Researcher: The target is a dinitrogenase iron-molybdenum cofactor biosynthesis domain-containing protein from Campylobacterales.

Target sequence: MPCFMEKHWLSIQNFNLRRKKMKIAIPVKMNRENPPLAPLFGKAKWFAIVDNGEITIKENPANGGHEVVHWLASLGVNALIIQEMGRNPFDTVKQYETIRVFHGGFERILLDEALAKLEKHELIELNDEESRDAIINHHEKRHSSHDHEHGEGHHHHHHVG

Starting minibinder: SDEALESAIRALERAARAGEDPEYIRLHAKQIVFIIQSSGGSKRVARKALRFVREQLRNPEFRKYRRQLRTLERNLRRIIAQ

Here is the predicted structure of the unmutated complex.
């Protein structure tokens, strides 16, 4: 057999190396130019999809963090920028093996700032169990217990969170 | 830069004073190292962070996080020694 497969493989590899192949999804608070990141991945109403330098903001059609991951994977997303994320979406991301997860920092950050930091390699990749568990455990401590009970009387109806 | 480092240090301090889990403080510490390395590994900036870490290693409020702070100290020393 001639080297057709080797030449074809090299052609595909060179094409991929010349183009950034990341399709990035970022939860955002609103559908407007340069919105802030939405802290809670699974509850975000909007996602910015970044593909070949173009940004499109899509409404989240899913109900729950694992369903969001399946939806984003169906769009060809292979990178996430997140701030808070629970166990279900992380476990679902692990199933795909093709999705890299970057941490958008601990503070409020705008979409353009987060993307600039990713481009400069300034965002931590959550690529080990310790980093993922740290985010999951923090999320579960803040959002899966008594703090979820907004209706513990009328006091919580005035609280902005 | 100095601004990014100061913001990351304040975020670590705030998380520690809120009583966050040690593994979450480790993530904060990882961010501090990453900021310094992304700035070209400046020894001046790393020494500034090292002074902060050493102050907190002597601070009783941060005793819960000694392991994470010692790891951060070692990583900063490594950057300074390069």
């Amino acid at each position: 057999m001639p080297c057709f497969m080797e030449k074809h493989w090299l052609s595909i590899q060179n094409f991929n190396l010349r183009r950034k192949k990341m399709k990035i999804a970022i939860p955002v608070k609103m559908n407007r130019e340069n919105p802030p990141l939405a802290p809670l991945f699974g509850k975000a109403k909007w996602f910015a999809i970044v593909d070949n330098g173009e940004i499109t903001i899509k409404e989240n059609p899913a109900n729950g963090g694992h369903e969001v991951v399946h939806w984003l994977a169906s769009l060809g997303v292979n990178a996430l920028i997140i701030q808070e994320m629970g166990r279900n979406p992380f476990d679902t991301v692990k199933q795909y093996e093709t999705i890299r997860v970057f941490h958008g920092g601990f503070e409020r950050i705008l979409l353009d700032e987060a993307l600039a930091k990713l481009e400069k390699h300034e965002l931590i990749e959550l690529n080990d169990e310790e980093s993922r568990d740290a985010i999951i455990n923090h999320h579960e401590k803040r959002h899966s217990s008594h703090d979820h009970e907004h209706g513990e009387g009328h006091h919580h109806h005035h609280h902005v969170g | 830069s100095d601004e990014a480092l100061e913001s990351a240090i304040r975020a670590l301090e705030r998380a520690a004073r809120a009583g966050e889990d040690p593994e979450y403080i480790r993530l904060h510490a990882k961010q501090i190292v990453f900021i310094i390395q992304s700035s070209g590994g400046s020894k001046r900036v790393a020494r500034k962070a090292l002074r902060f870490v050493r102050e907190q290693l002597r601070n009783p409020e941060f005793r819960k996080y000694r392991r994470q702070l010692r790891t951060l100290e070692r990583n900063l020393r490594r950057i300074i020694a390069q």

Modeller: All structures and binding outcomes here are computed rather than measured.

Researcher: What happens when the binder's Gln37, in helix 2, is swapped to Arg?

Modeller: Gln37 has no lasting contact with the target. The swap is predicted to boost binding, and this design becomes the incumbent. Arg37 makes no lasting contact either, but the binder shifts: its Ser7 now hydrogen-bonds to target Glu122, and its Tyr24 trades a hydrogen bond with target His138 for one with His103. Any benefit seems indirect.

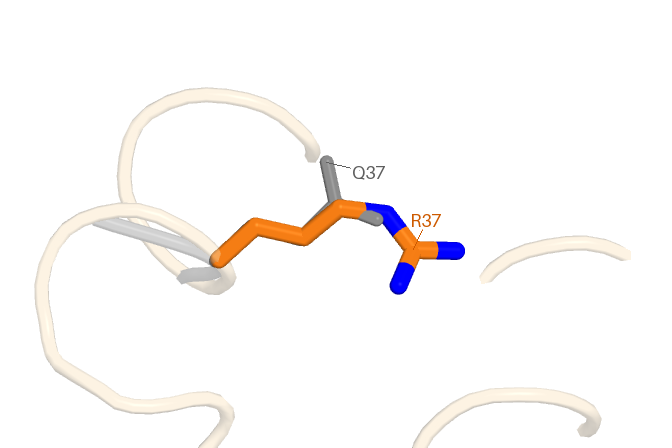
Gln37 to Arg, with no target residue near enough to draw; close-ups show old side chains gray, new ones orange and target residues blue. In every panel, a dashed line is a polar contact in that particular model; the description keeps to bonds found in a majority of the models.

Researcher: And Gln31 to Trp, also in helix 2?

Modeller: Gln31 rests against target Ile124. The variant comes out far behind in the prediction. Trp31 touches Leu123 as well as Ile124, and the binder moves, perhaps because this version of the interface cannot easily accommodate the large ring.

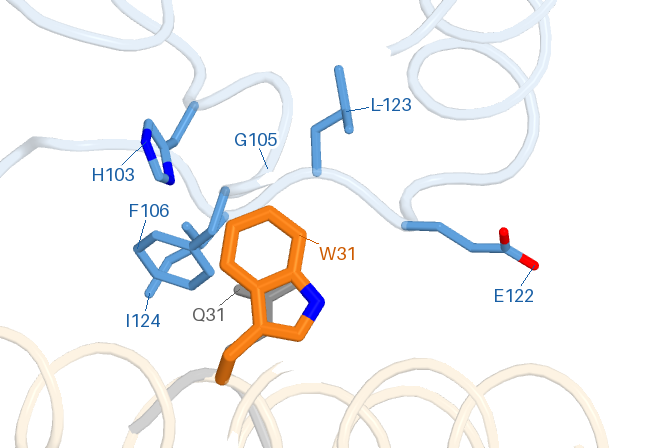
Gln31 to Trp, with target His103, Phe106, Leu123 and Ile124.

Researcher: What about Ser38 to Lys, further along that helix?

Modeller: Ser38 has no stable contact in the incumbent. Lysine is predicted to weaken binding greatly. In a shifted pose, it only grazes target Lys120, His121 and Glu122, so the added charge apparently finds no firm partner.

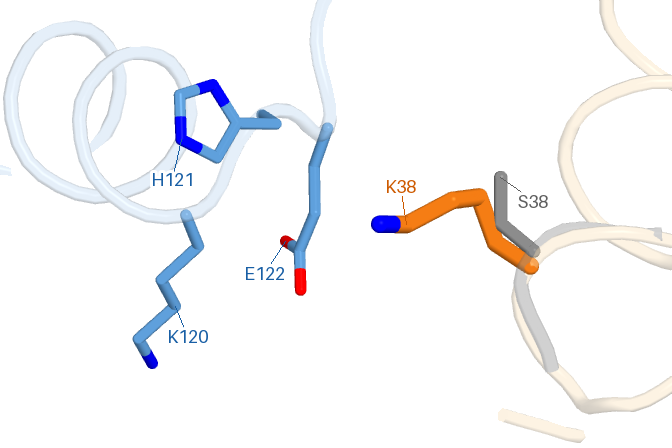
Ser38 to Lys, with target Lys120, His121 and Glu122.

Researcher: In helix 1, how does Glu3 to Tyr fare?

Modeller: Glu3 forms a salt bridge with target Lys120, though it also lies near the like-charged Glu122. The variant is a poorer predicted binder. Tyr3 holds on to nothing, and as the pose shifts, binder Ser7 leaves Glu122. The bridge may be worth more than the repulsion costs.

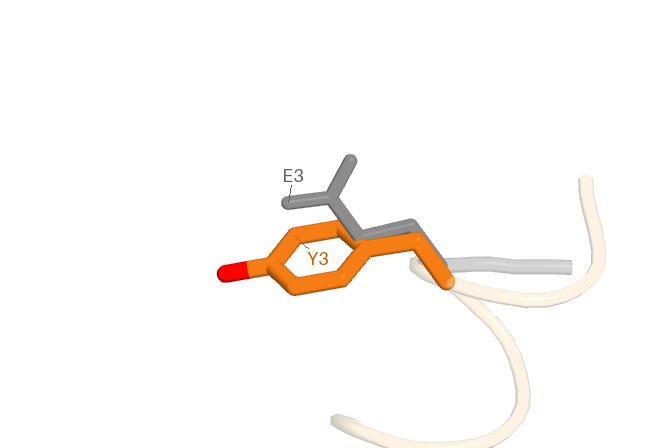
Glu3 to Tyr, with no target residue in drawing range.

Researcher: Suppose Gln31 to Trp and Ser38 to Lys come together.

Modeller: Gln31 starts against target Ile124, and Ser38 is free. The pair is predicted to diminish binding sharply. The binder docks differently, with Trp31 among target residues including Phe106, Leu126 and Ile135, and Lys38 hydrogen-bonding to Asn127 and the Glu125 backbone. These contacts look attractive and leave the loss unexplained.

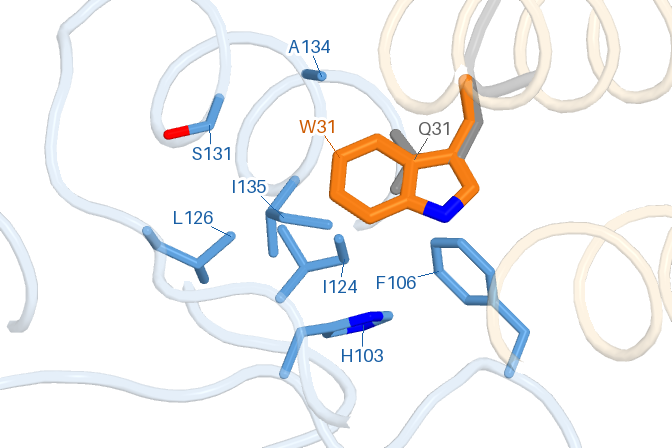
Gln31 to Trp in the double swap, with target Phe106, Ile124, Leu126 and Ile135.

Researcher: What does Glu20 to Ile do, in the loop between helices 1 and 2?

Modeller: Glu20 lies against target Phe106 and hydrogen-bonds to His138. Isoleucine is predicted to be very harmful, and no reliable pose emerges. Its side chain cannot hydrogen-bond, and its branching may also suit the loop poorly.

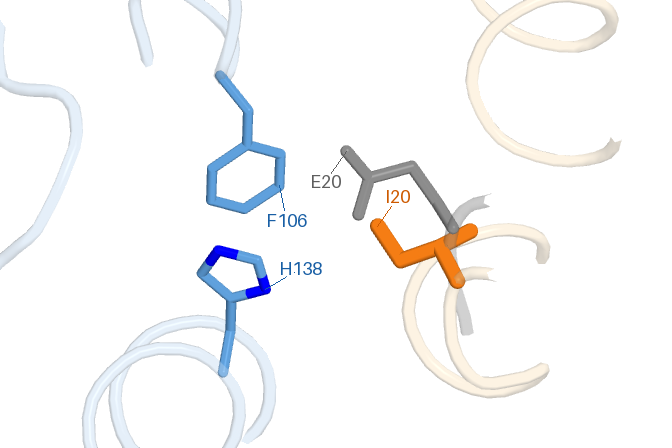
Glu20 to Ile, with target Phe106 and His138.

Researcher: And Ala4 to Gly, in helix 1?

Modeller: Ala4 just brushes target Glu122. Predicted binding weakens greatly, and the binder's placement becomes uncertain. So faint a contact hardly accounts for that; glycine's flexibility may destabilize the helix.

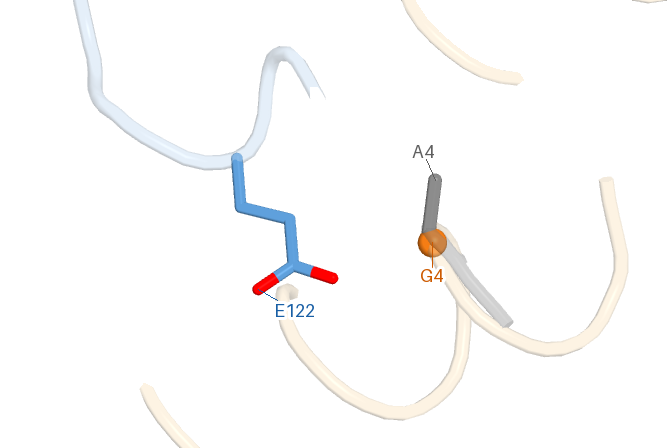
Ala4 to Gly, laid onto the incumbent's pose, with target Glu122.

Researcher: How about Ser7 to Asp with Tyr24 to Phe?

Modeller: Ser7, in helix 1, touches and hydrogen-bonds to target Glu122. Tyr24, in helix 2, hydrogen-bonds to His103 and sits against it, Phe106 and Ile135. The pair falls far behind in the prediction. Asp7 loses Glu122, plausibly through charge repulsion. Phe24 still nestles against Phe106, Ala134, Ile135 and His138, but has no hydroxyl for His103. Binder Glu20 and Glu23 also lose hydrogen bonds. Either swap could be responsible.

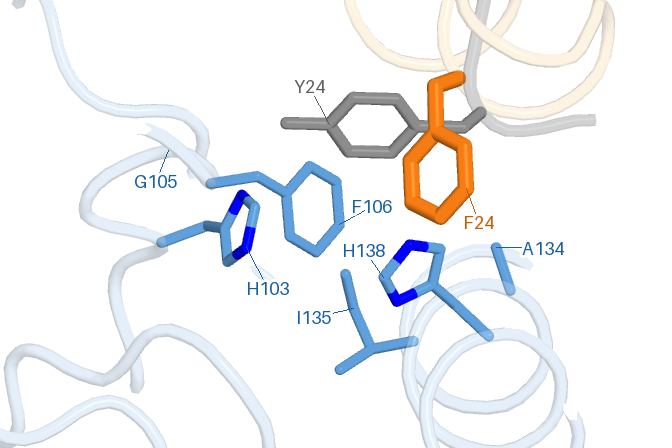
Tyr24 to Phe, with target His103, Phe106, Ile135 and His138.

Researcher: What about Tyr24 to Gly alone?

Modeller: The tyrosine spans target His103, Phe106 and Ile135. Glycine makes a much poorer predicted binder, with no dependable pose. Removing the ring probably leaves a hydrophobic gap and loosens the helix.

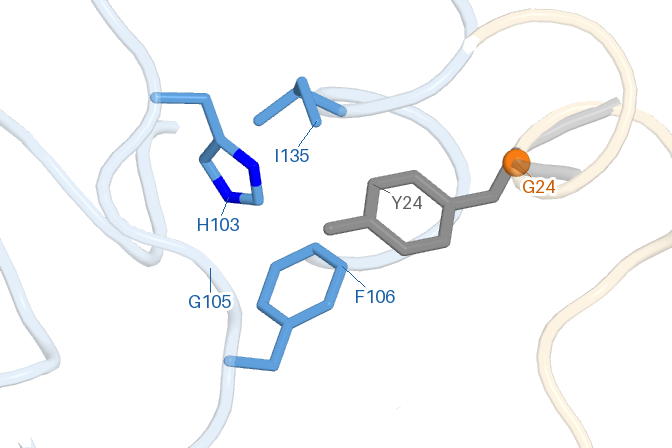
Tyr24 to Gly, laid onto the incumbent's pose, with target His103, Phe106 and Ile135.

Researcher: And Tyr24 to His together with Gln31 to Asn?

Modeller: Tyr24 has those same partners, and Gln31 leans on target Ile124. The combination is predicted to diminish binding severely, leaving no trustworthy pose. Both replacements are shorter and polar, so they may cover this hydrophobic surface poorly, though their effects cannot be separated.

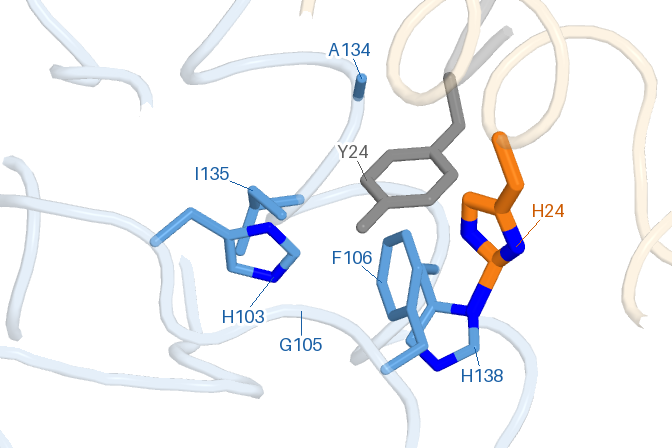
Tyr24 to His, with target His103, Phe106, Ile135 and His138.

Researcher: Back in helix 1, what of Glu3 to Leu with Ser7 to Phe?

Modeller: Glu3 pairs with target Lys120, and Ser7 with Glu122. These swaps are predicted to be very harmful together. Neither new residue keeps a contact, the pose moves, and binder Tyr24 leaves His103 and Ile135. Greasy side chains seem ill matched to this charged patch.

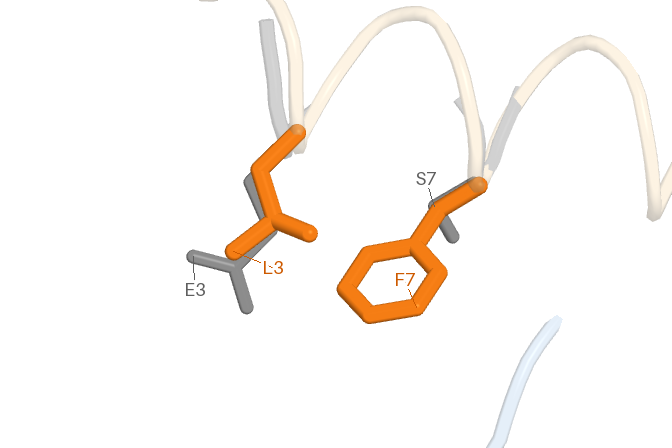
Ser7 to Phe and Glu3 to Leu, with no target residue close enough to show.

Researcher: How does Leu27 to Lys fare, in helix 2?

Modeller: Leu27 sits against target Ser131 and Ala134. The prediction puts lysine far behind. Lys27 gains a salt bridge with Asp128 and hydrogen bonds to Asn127 and the Glu125 backbone, but binder Asp21 loses its bridge to Lys141, and Glu23 its hold on Ala134 and Asn137. The new polar contacts probably fail to repay those losses and the missing leucine.

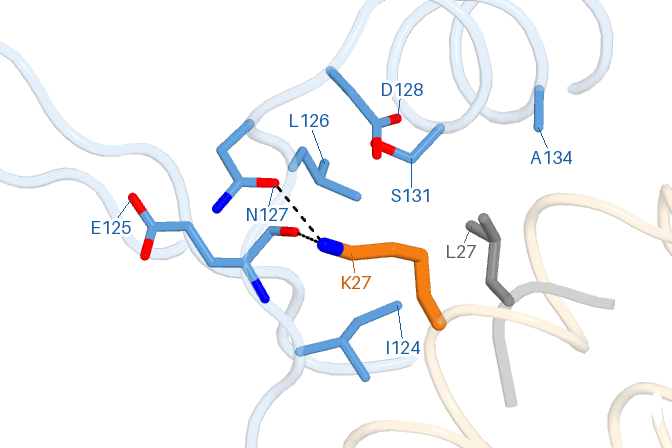
Leu27 to Lys, with target Glu125, Asn127, Asp128, Ser131 and Ala134.

Researcher: What about Phe34 to Leu, in helix 2, with Ser42 to Lys, in helix 3?

Modeller: Neither old residue has a lasting contact in the incumbent, although Phe34 touched target His121 through Ile124 in the starting design. The pair is predicted to strengthen binding, giving a new incumbent. Leu34 settles against Glu122, Leu123 and Ile124, while Lys42 stays clear. The binder shifts, bringing its Leu27 onto Phe106 and Ile135 and its Tyr24 onto His138, at the cost of the Ser7 and Tyr24 hydrogen bonds. The smaller leucine may seat the helix better, but neither swap is tried alone.

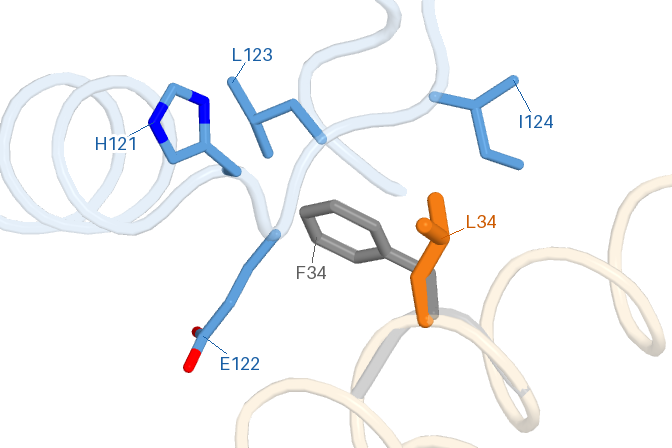
Phe34 to Leu, with target His121, Glu122, Leu123 and Ile124.

Researcher: On that design, what about Glu23 to Arg with Gln31 to Trp?

Modeller: Glu23, in helix 2, touches target Ala134 and hydrogen-bonds to Asn137. Gln31 now contacts Phe106 and Ile124 and hydrogen-bonds to the Glu122 backbone. The variant comes out ahead in the prediction and takes over as incumbent. Arg23 lies along Glu130 and Ala134 and forms a salt bridge with Asp133, though binder Asp21 loses its bridge to Lys141. Trp31 hydrogen-bonds to His103 and covers His103 through Phe106, plus Leu123 and Ile124. Since tryptophan fared badly earlier, its fit may depend on Leu34, Arg23 or the shifted pose. Arg23 could also supply the gain itself.

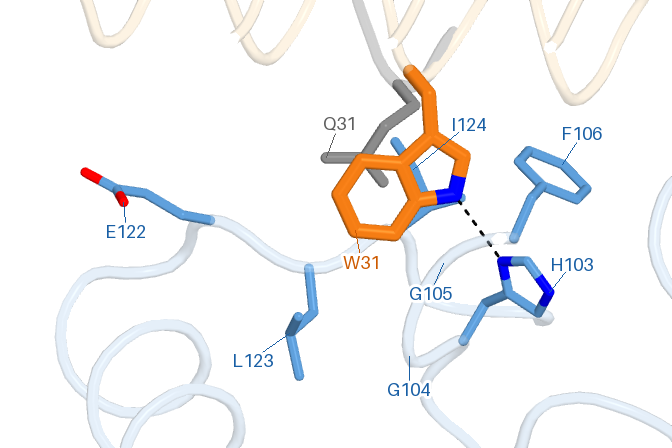
Gln31 to Trp, with target His103 through Phe106, Leu123 and Ile124.

Researcher: And Arg14 to Glu, in helix 1, with Leu34 to Asn?

Modeller: Arg14 forms a salt bridge with target Glu107, and Leu34 rests on Glu122, Leu123 and Ile124. The pair is predicted to weaken binding, so the incumbent stands. Glu14 loses the bridge, as expected between like charges. Asn34 hydrogen-bonds to the Glu122 backbone and keeps Ile124, but gives up Leu123. Both changes could contribute.

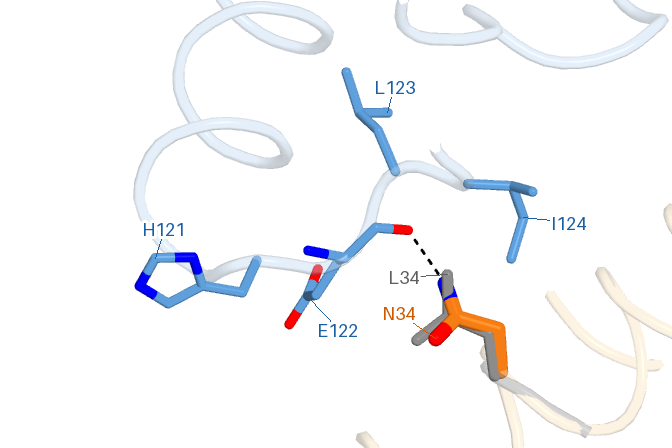
Leu34 to Asn, with target His121, Glu122, Leu123 and Ile124.

Researcher: Which design is best overall?

Modeller: The one carrying Glu23 to Arg, Gln31 to Trp, Phe34 to Leu, Gln37 to Arg and Ser42 to Lys. It is a far better predicted binder than the start, with a confidently modelled interface.

Final sequence: SDEALESAIRALERAARAGEDPRYIRLHAKWIVLIIRSSGGKKRVARKALRFVREQLRNPEFRKYRRQLRTLERNLRRIIAQ

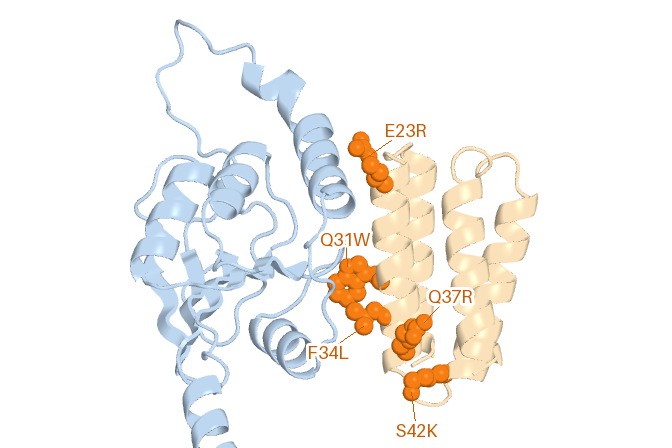
The final complex, with the target pale blue, the binder pale orange and the changed side chains as orange spheres.

Researcher: What does this target want from a binder?

Modeller: The predictions favor a largely hydrophobic face on binder helix 2: Tyr24 and Leu27 against target Phe106 and the Ala134 to His138 stretch, Leu34 on Leu123 and Ile124, and Trp31 reaching His103, though only in the company of the other retained swaps.

Around that face, they favor complementary polar groups. Binder Arg14, Arg23 and Lys30 pair with target Glu107, Asp133 and Asp128, while Glu20 hydrogen-bonds to His138. They disfavor glycine at binder positions 4 and 24, lysine at 27 or 38, and greasy replacements for Glu3 or Glu20. Extra contacts alone do not ensure better predicted binding, especially when the binder must move to make them.